A phenylalanine set in a strand crowded with glutamates gives this site its character: a greasy, aromatic patch framed by negative charge. The strand belongs to a DUF2750 domain-containing protein from Chitinophaga, the target of the 63-residue minibinder followed here.

Target sequence: MKIVSQKEVDNVVKLSPVERYKYALKWIADGEVIYTLTEDGEFEISEVDGHQLFPVWSAPVFAELFAVGEWGNCKVQSFTLAEFESGILPLINENDYLLNVFPVNGRAGFVVELDEFLEDLDKELDYYK

Starting binder sequence: QSPYEEITSKNDDLEPKKKSAPSPISMLIDRMEKKLKAAEEAGDKEGAAYYRKIRDSFIEKQK

Structure prediction before any mutation:
Amino acid sequence: MKIVSQKEVDNVVKLSPVERYKYALKWIADGEVIYTLTEDGEFEISEVDGHQLFPVWSAPVFAELFAVGEWGNCKVQSFTLAEFESGILPLINENDYLLNVFPVNGRAGFVVELDEFLEDLDKELDYYK
Amino acid sequence: QSPYEEITSKNDDLEPKKKSAPSPISMLIDRMEKKLKAAEEAGDKEGAAYYRKIRDSFIEKQK
């Protein structure tokens, strides 16, 4: 589990969606874990302009910050990259979800197609070879 | 560039609506059990160990 100081949390949540995306990619690649939200054993998503958005975060603290209001009964769930590939990828493809990377304050993050996210994540993973 | 960059840019002023997905964690478990069974029937011990580990992890997420 990545532990993030309150100072880092305060700074990162103020970044633009693109900057938060780059931050999230780095730490997902480093930790090889993705965080999302469930309620009563069901994945929770959002909808805007006819698109269905599957939210992901790089650390539990960010998902916990988002879990307020309508999201207040959600549980933070961690998935290793292997678990994400095996379970979540088919789910996203079957339902045509977009990834919603690092949403904050009830707002969407960087909205991206699954294939583009995987390409960007592969580039981050290859950096350490 | 993402084809959905406009959604990302406008998001500072918009709030996406929460909705429940029709995709429970139990469905992921069922899929891993199917893959595990197929690996066992094929004698693929490495694949079976892999799918069993993932299935068990998904089961723990329900608790």

The phenylalanine is the target's Phe43, with Glu39, Glu42, Glu44 and Glu47 close by in sequence. In the starting model, the binder's first strand ran alongside it: Lys17, Lys19 and Ala21 formed backbone hydrogen bonds with the target's Glu47, Ile45 and Phe43. The binder's two helices covered target residues such as Phe79, Glu83, Ser86 and Gly87, while its N-terminal loop reached His51, Phe110 and Val111.

Every structure here was computed, as was every verdict of gain, loss or no change; nothing was measured, and whether any of these designs binds is unknown. Each step was compared with the reference, the best predicted design up to that point.

### Step 1: S23R

S23R put arginine in place of a loop serine just before the binder's first helix, and was predicted to be strongly deleterious. The reference stayed as it was. Ser23 had packed against the target's Leu91, whereas the arginine could not be placed reliably in the model. A plausible reason is that a large, charged side chain suited the nonpolar surface of Leu91 poorly.

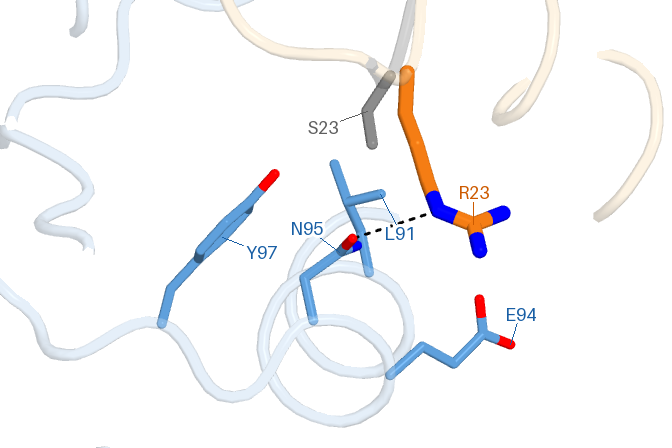
Close-up of S23R, with the old side chain in gray, the new one in orange and the target's Leu91, Glu94, Asn95 and Tyr97 in blue. The close-ups each come from a single predicted structure, whose polar contacts are dashed; a bond that most other predictions lack is treated as absent in the text.

### Step 2: K18L and I25P

This step joined K18L, in the binder's first strand, to I25P, at the start of its first helix. The pair made a far poorer predicted binder, and the reference was kept. Lys18 had formed salt bridges with the target's Glu39 and Glu44 and packed on Trp71; Ile25 had packed on Phe43 and shared a backbone hydrogen bond with Gly41. Neither new residue had a trustworthy position. Leucine's lack of charge beside two glutamates may have contributed, but the pair does not show which replacement did the harm.

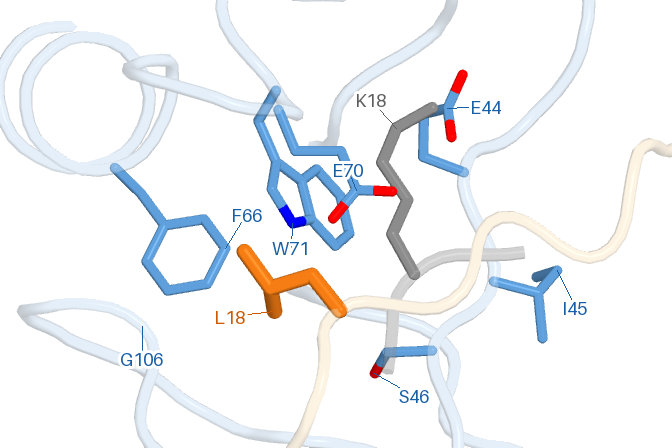
Close-up of K18L, with the target's Glu44, Trp71 and neighboring residues drawn.

### Step 3: D12A and Y50L

D12A, in the N-terminal loop, and Y50L, in the second helix, were together predicted to be neutral, so the reference did not change. Asp12 had only grazed the target's Arg107, and alanine did the same. Tyr50 had made slight contact with Ala82 and Ser86, which leucine did not hold, although the binder's Ile54 now packed on Ala82. Probably there was little to lose, since both original side chains sat at the margin of the interface.

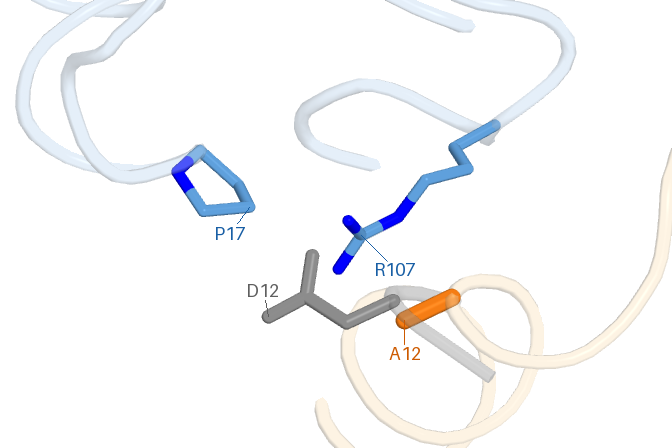
Close-up of D12A, with the target's Pro17 and Arg107 drawn.

### Step 4: Y50H and I54W

Two replacements in the second helix, Y50H and I54W, were predicted to be strongly deleterious in combination, and neither was carried forward. Tyr50 had touched the target's Ala82 and Ser86 lightly; Ile54 had packed on Ser86. The model settled on no dependable arrangement for histidine or tryptophan. Tryptophan is much bulkier than isoleucine and may have been too large for this spot, though the two effects were not separated.

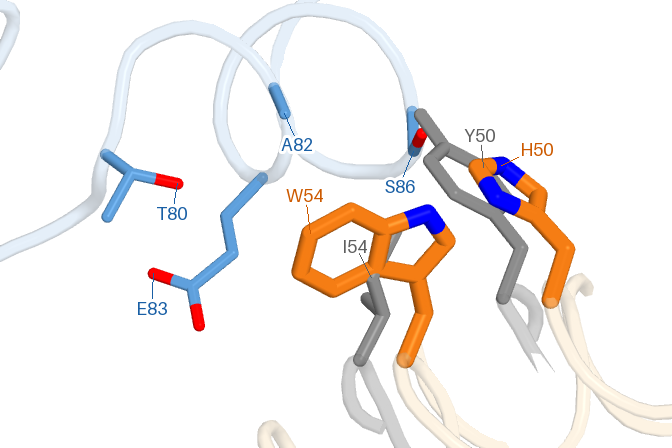
Close-up of I54W and Y50H, with the target's Thr80, Ala82, Glu83 and Ser86 drawn.

### Step 5: P16S and K18L

Here K18L returned, this time with P16S at the end of the N-terminal loop. The result was again a much poorer predicted binder, and the reference stood. Pro16 had packed on the target's Val48, Arg107 and Ala108, and Lys18 had its salt bridges to Glu39 and Glu44. Neither replacement was positioned with confidence. The lost positive charge at position 18 remains a reasonable suspect, but the smaller, more polar serine could also have cost something.

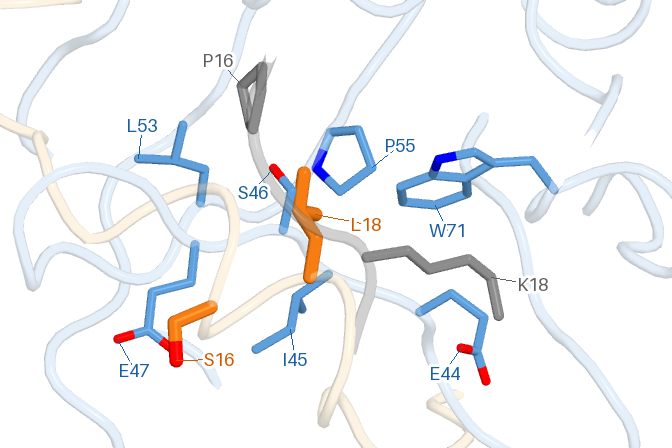
Close-up of K18L and P16S laid onto the earlier design's pose, with the target's Glu44, Glu47, Leu53 and Trp71 among the residues drawn.

### Step 6: I54V and F58H

I54V and F58H, one helical turn apart in the second helix, were jointly predicted to be strongly deleterious. The reference was retained. Ile54 had packed on the target's Ser86, and Phe58 on Phe79, Glu83 and Gly87; the model could not fix either new side chain. Histidine is more polar than phenylalanine, which may have weakened the fit against Phe79. That is an inference, because valine was present as well.

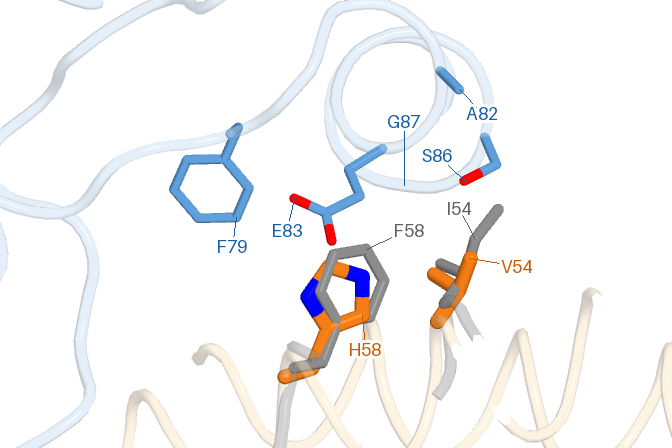
Close-up of F58H and I54V, with the target's Phe79, Ala82, Glu83, Ser86 and Gly87 drawn.

### Step 7: P24H

P24H changed the loop residue just ahead of the first helix and was predicted to be deleterious, though less severely than the replacements at Ser23 or in the second helix. It was not kept. Pro24 had lightly touched the target's Gly41, Glu42 and Phe43, while histidine packed on Glu42. Elsewhere, the binder's Ser2 lost its contacts with Phe110 and Val111, and Lys18 lost its salt bridge to Glu44. The contacts do not show how a change at position 24 led to those distant losses.

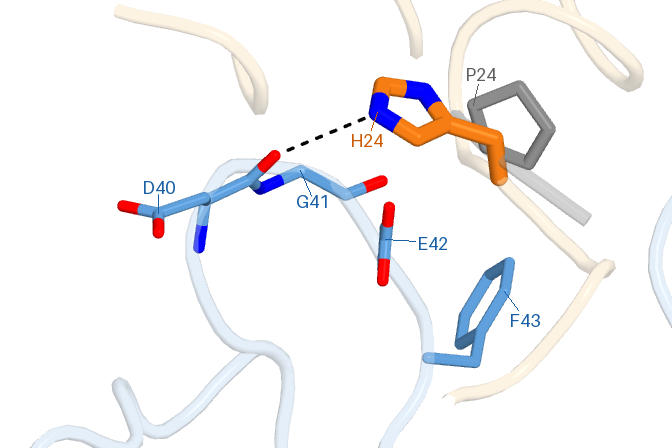
Close-up of P24H, with the target's Asp40, Gly41, Glu42 and Phe43 drawn.

### Step 8: S23I

S23I returned to the loop serine, now with isoleucine, and was predicted to be beneficial; the design carrying it became the new reference. Ser23 had packed on the target's Leu91 alone. Ile23 packed on Leu91, Phe43 and Tyr97, and gained a backbone hydrogen bond with Phe43. The binder's Ile7 also reached Val48. A larger nonpolar side chain probably suited this greasy, aromatic corner better than a small polar one.

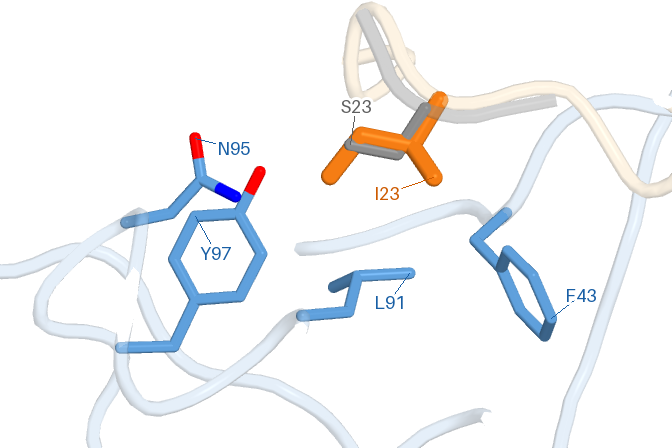
Close-up of S23I, with the target's Phe43, Leu91, Asn95 and Tyr97 drawn.

### Step 9: I25K

I25K placed lysine at the start of the first helix and was predicted to be strongly deleterious, leaving the S23I design as the reference. Ile25 had packed on the target's Thr38 and Phe43 and formed a backbone hydrogen bond with Gly41. No reliable position emerged for the lysine. The likely difficulty was a charged group where a nonpolar one had faced Phe43.

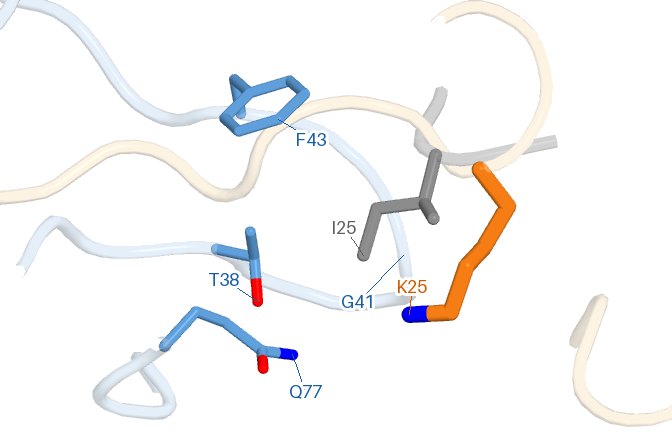
Close-up of I25K laid onto the earlier design's pose, with the target's Thr38, Gly41, Phe43 and Gln77 drawn.

### Step 10: Y4R

Y4R, in the N-terminal loop, was predicted to be neutral, and the reference was unchanged. Tyr4 had packed on the target's His51, Leu98, Val111 and Glu113, with a hydrogen bond to Glu113. Arg4 kept Leu98 and Glu113 and added Val112, but lost the rest. The binder's Thr8 and Asp12 also gave up contacts with Pro17 and Arg107. Arginine's length and its positive charge near Glu113 may have offset the loss of the aromatic ring.

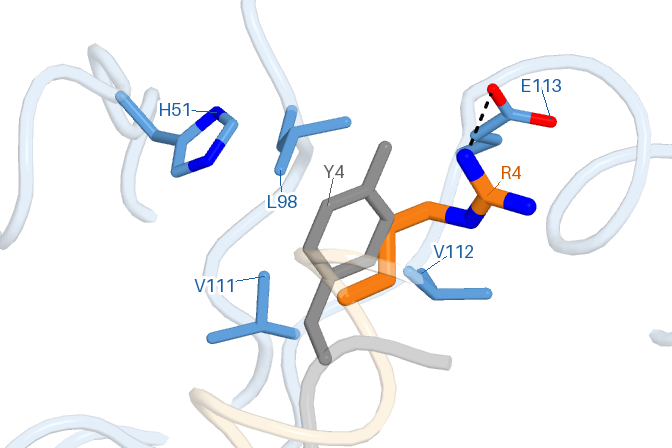
Close-up of Y4R, with the target's His51, Leu98, Val111, Val112 and Glu113 drawn.

### Step 11: N11T and L28M

N11T, in the N-terminal loop, and L28M, in the first helix, together gave a far poorer predicted binder, and neither was adopted. Yet the modelled contacts looked healthy. Thr11 packed on the target's Gly109 and Val111, where Asn11 had only brushed Arg107; Met28 kept Leu28's contacts with Phe43, Gly87 and Leu91 and added Ile88. The binder's Tyr4 and Ile7 did lose some contacts, including Tyr4's hydrogen bond to Glu113. These shifts do not explain so large a drop, nor which replacement caused it.

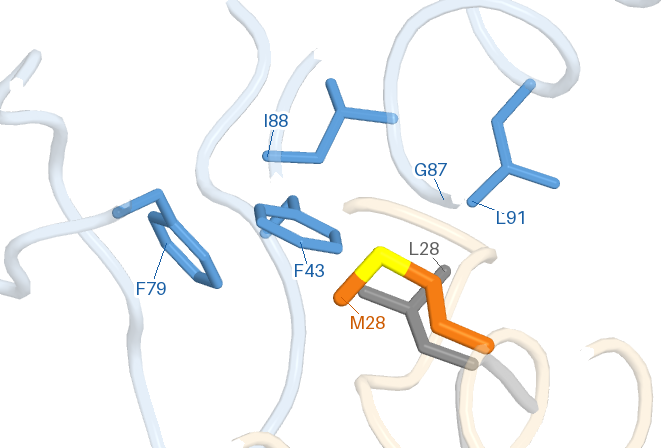
Close-up of L28M, with the target's Phe43, Phe79, Gly87, Ile88 and Leu91 drawn.

### Step 12: K19V and P24G

K19V, in the first strand, came with P24G, in the loop before the first helix. The pair was a better predicted binder than the reference and replaced it. Lys19 had packed on the target's Ile45 and Glu47 and formed a salt bridge with Glu47. Val19 gave up Glu47 but kept both the packing on Ile45 and the backbone hydrogen bond with it. Gly24, like Pro24, made only slight contact. The binder's Leu28 gained Phe79 and Ile88, while Ile25 lost Phe43. Nonpolar valine may have matched Ile45 well, but the gain belongs to the pair.

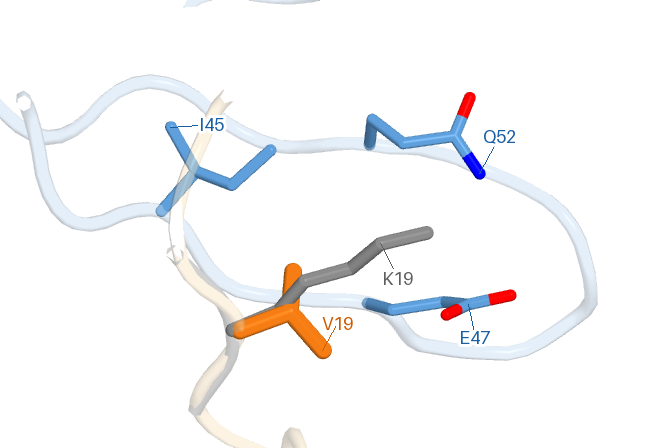
Close-up of K19V, with the target's Ile45, Glu47 and Gln52 drawn.

### Step 13: I23F

I23F exchanged the isoleucine gained at step 8 for phenylalanine. It was predicted to be beneficial, and the reference moved forward again. Phe23 kept everything Ile23 had: packing on the target's Phe43, Leu91 and Tyr97, and the backbone hydrogen bond with Phe43. Around it, the binder's Ile25 gained Phe79, while Pro16, Ala21 and Leu28 each lost a contact. A larger, aromatic side chain between Phe43 and Tyr97 is a likely source of the improvement.

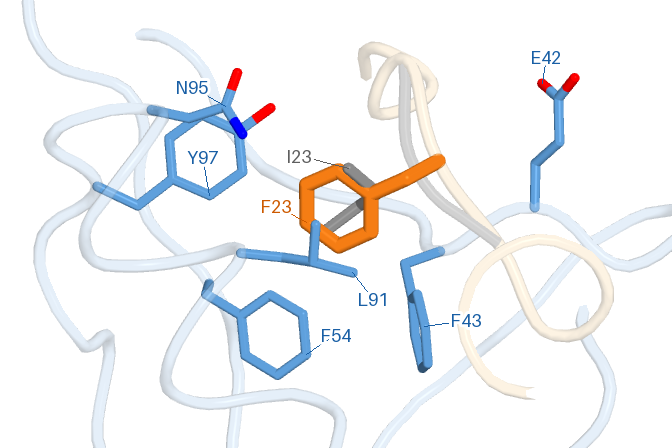
Close-up of I23F, with the target's Phe43, Leu91, Asn95 and Tyr97 among the residues drawn.

### Step 14: F23L

F23L tried leucine at the same position and was predicted to be strongly deleterious, so Phe23 stayed. Leu23 kept the backbone hydrogen bond with the target's Phe43 and the packing on Leu91 and Tyr97, but no longer packed on Phe43 itself. Both isoleucine and phenylalanine had made that contact, so its loss may matter. It hardly seems enough to account for the full size of the drop.

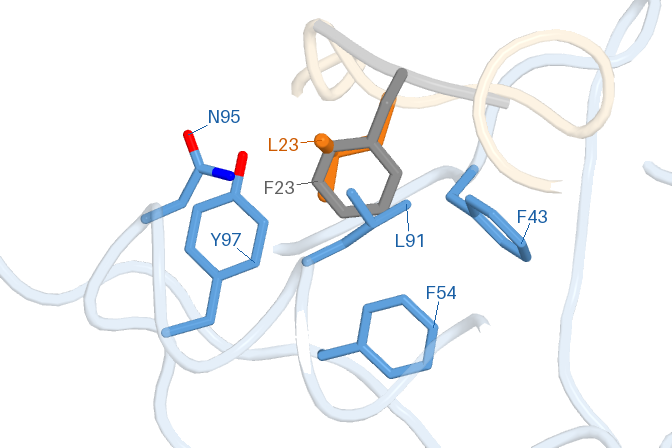
Close-up of F23L, with the target's Phe43, Phe54, Leu91, Asn95 and Tyr97 drawn.

### Step 15: E6H

E6H, in the N-terminal loop, was predicted to be neutral and was not carried forward. Glu6 had no lasting contact with the target; His6 formed a hydrogen bond to Asp49. The binder's Val19 also packed on Glu47. One added polar contact at this position was apparently worth little in the prediction.

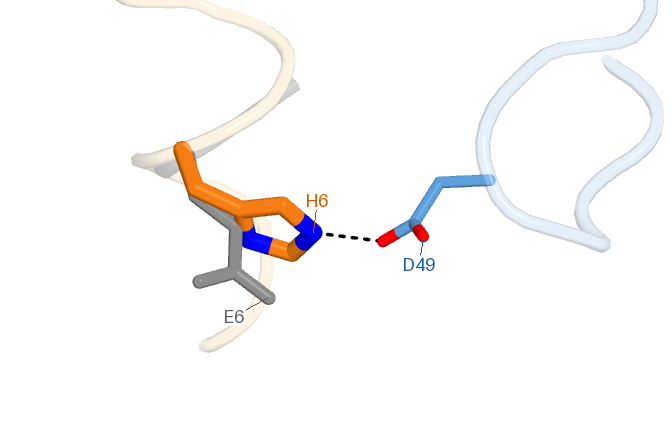
Close-up of E6H, with the target's Asp49 drawn.

### Step 16: I7M

I7M, a little further along the same loop, made no appreciable difference to predicted binding, and the reference held. Met7 packed on the same target residues as Ile7: Val48, His51 and Val111. The binder's Tyr4 lost His51, and Thr8 lost its hydrogen bond to the backbone of Val111. The two side chains are both nonpolar and similar in bulk, which fits the neutral result.

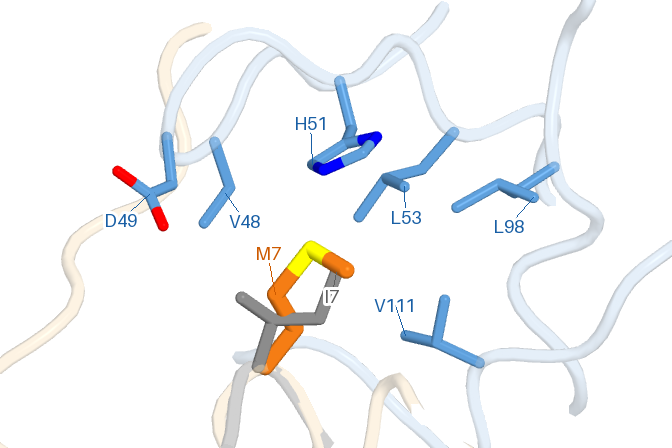
Close-up of I7M, with the target's Val48, His51 and Val111 among the residues drawn.

### Step 17: S20R

S20R, in the first strand, was likewise predicted to be neutral and left the reference in place. Ser20 had made a hydrogen bond to the target's Glu44. Arg20 formed salt bridges with Glu39, Asp40 and Glu44 and packed on Glu42 and Glu44. Its positive charge plainly suited these acids, yet the contacts do not show why so many new ones brought no predicted gain.

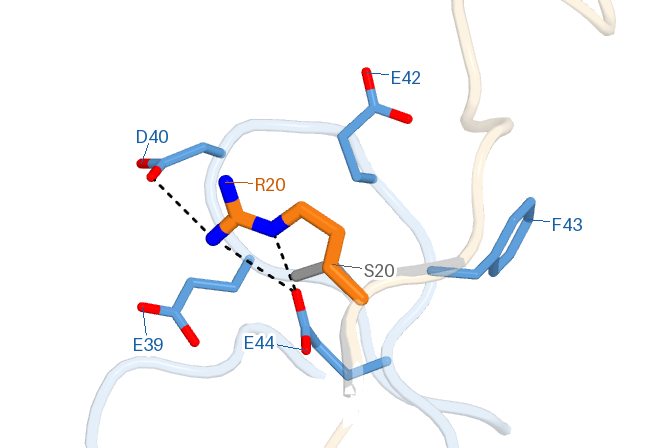
Close-up of S20R, with the target's Glu39, Asp40, Glu42, Phe43 and Glu44 drawn.

### The final design

The best predicted design was the one reached at step 13. It differed from the start by K19V, S23F and P24G, and was predicted to be a far better binder than the starting design.

Final binder sequence: QSPYEEITSKNDDLEPKKVSAPFGISMLIDRMEKKLKAAEEAGDKEGAAYYRKIRDSFIEKQK

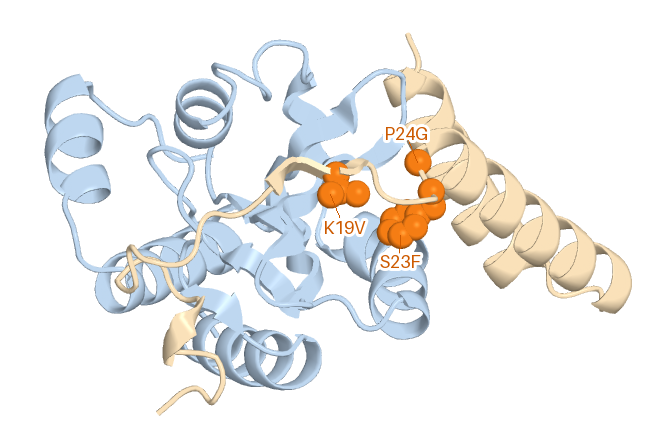
The whole final complex, with the target in pale blue, the binder in pale orange and the side chains that differ from the start as orange spheres.

### What this target wants from a binder

The predictions favored a nonpolar center with a charged rim. Position 23 was the clearest lesson: it called for a side chain that packs on the target's Phe43, Leu91 and Tyr97. Phenylalanine was predicted to be better than isoleucine, and isoleucine better than serine, while arginine and leucine each caused a large predicted loss. Nonpolar character alone was therefore not enough.

Position 25 favored isoleucine over lysine beside Phe43 and Phe79. Position 19 accepted valine against Ile45, and position 24 accepted glycine but not histidine, although valine and glycine were tested only together. On the second helix, Phe58 against Phe79 and Ile54 near Ala82 and Glu83 seem worth keeping, with the caution that both were changed only in pairs.

At the rim, Lys18 matched Glu39 and Glu44, and both pairs that replaced it with leucine fared badly. Arg31 and Lys61 likewise paired with Glu94 and Glu83, though neither was tested. Extra polar or charged contacts at positions 6 and 20 brought no predicted gain, and positions 4 and 7 tolerated change. The predictions thus favored filling the pocket around Phe43 with a well-fitted aromatic side chain, keeping positive charge opposite the glutamates, and avoiding charge at positions 23 and 25.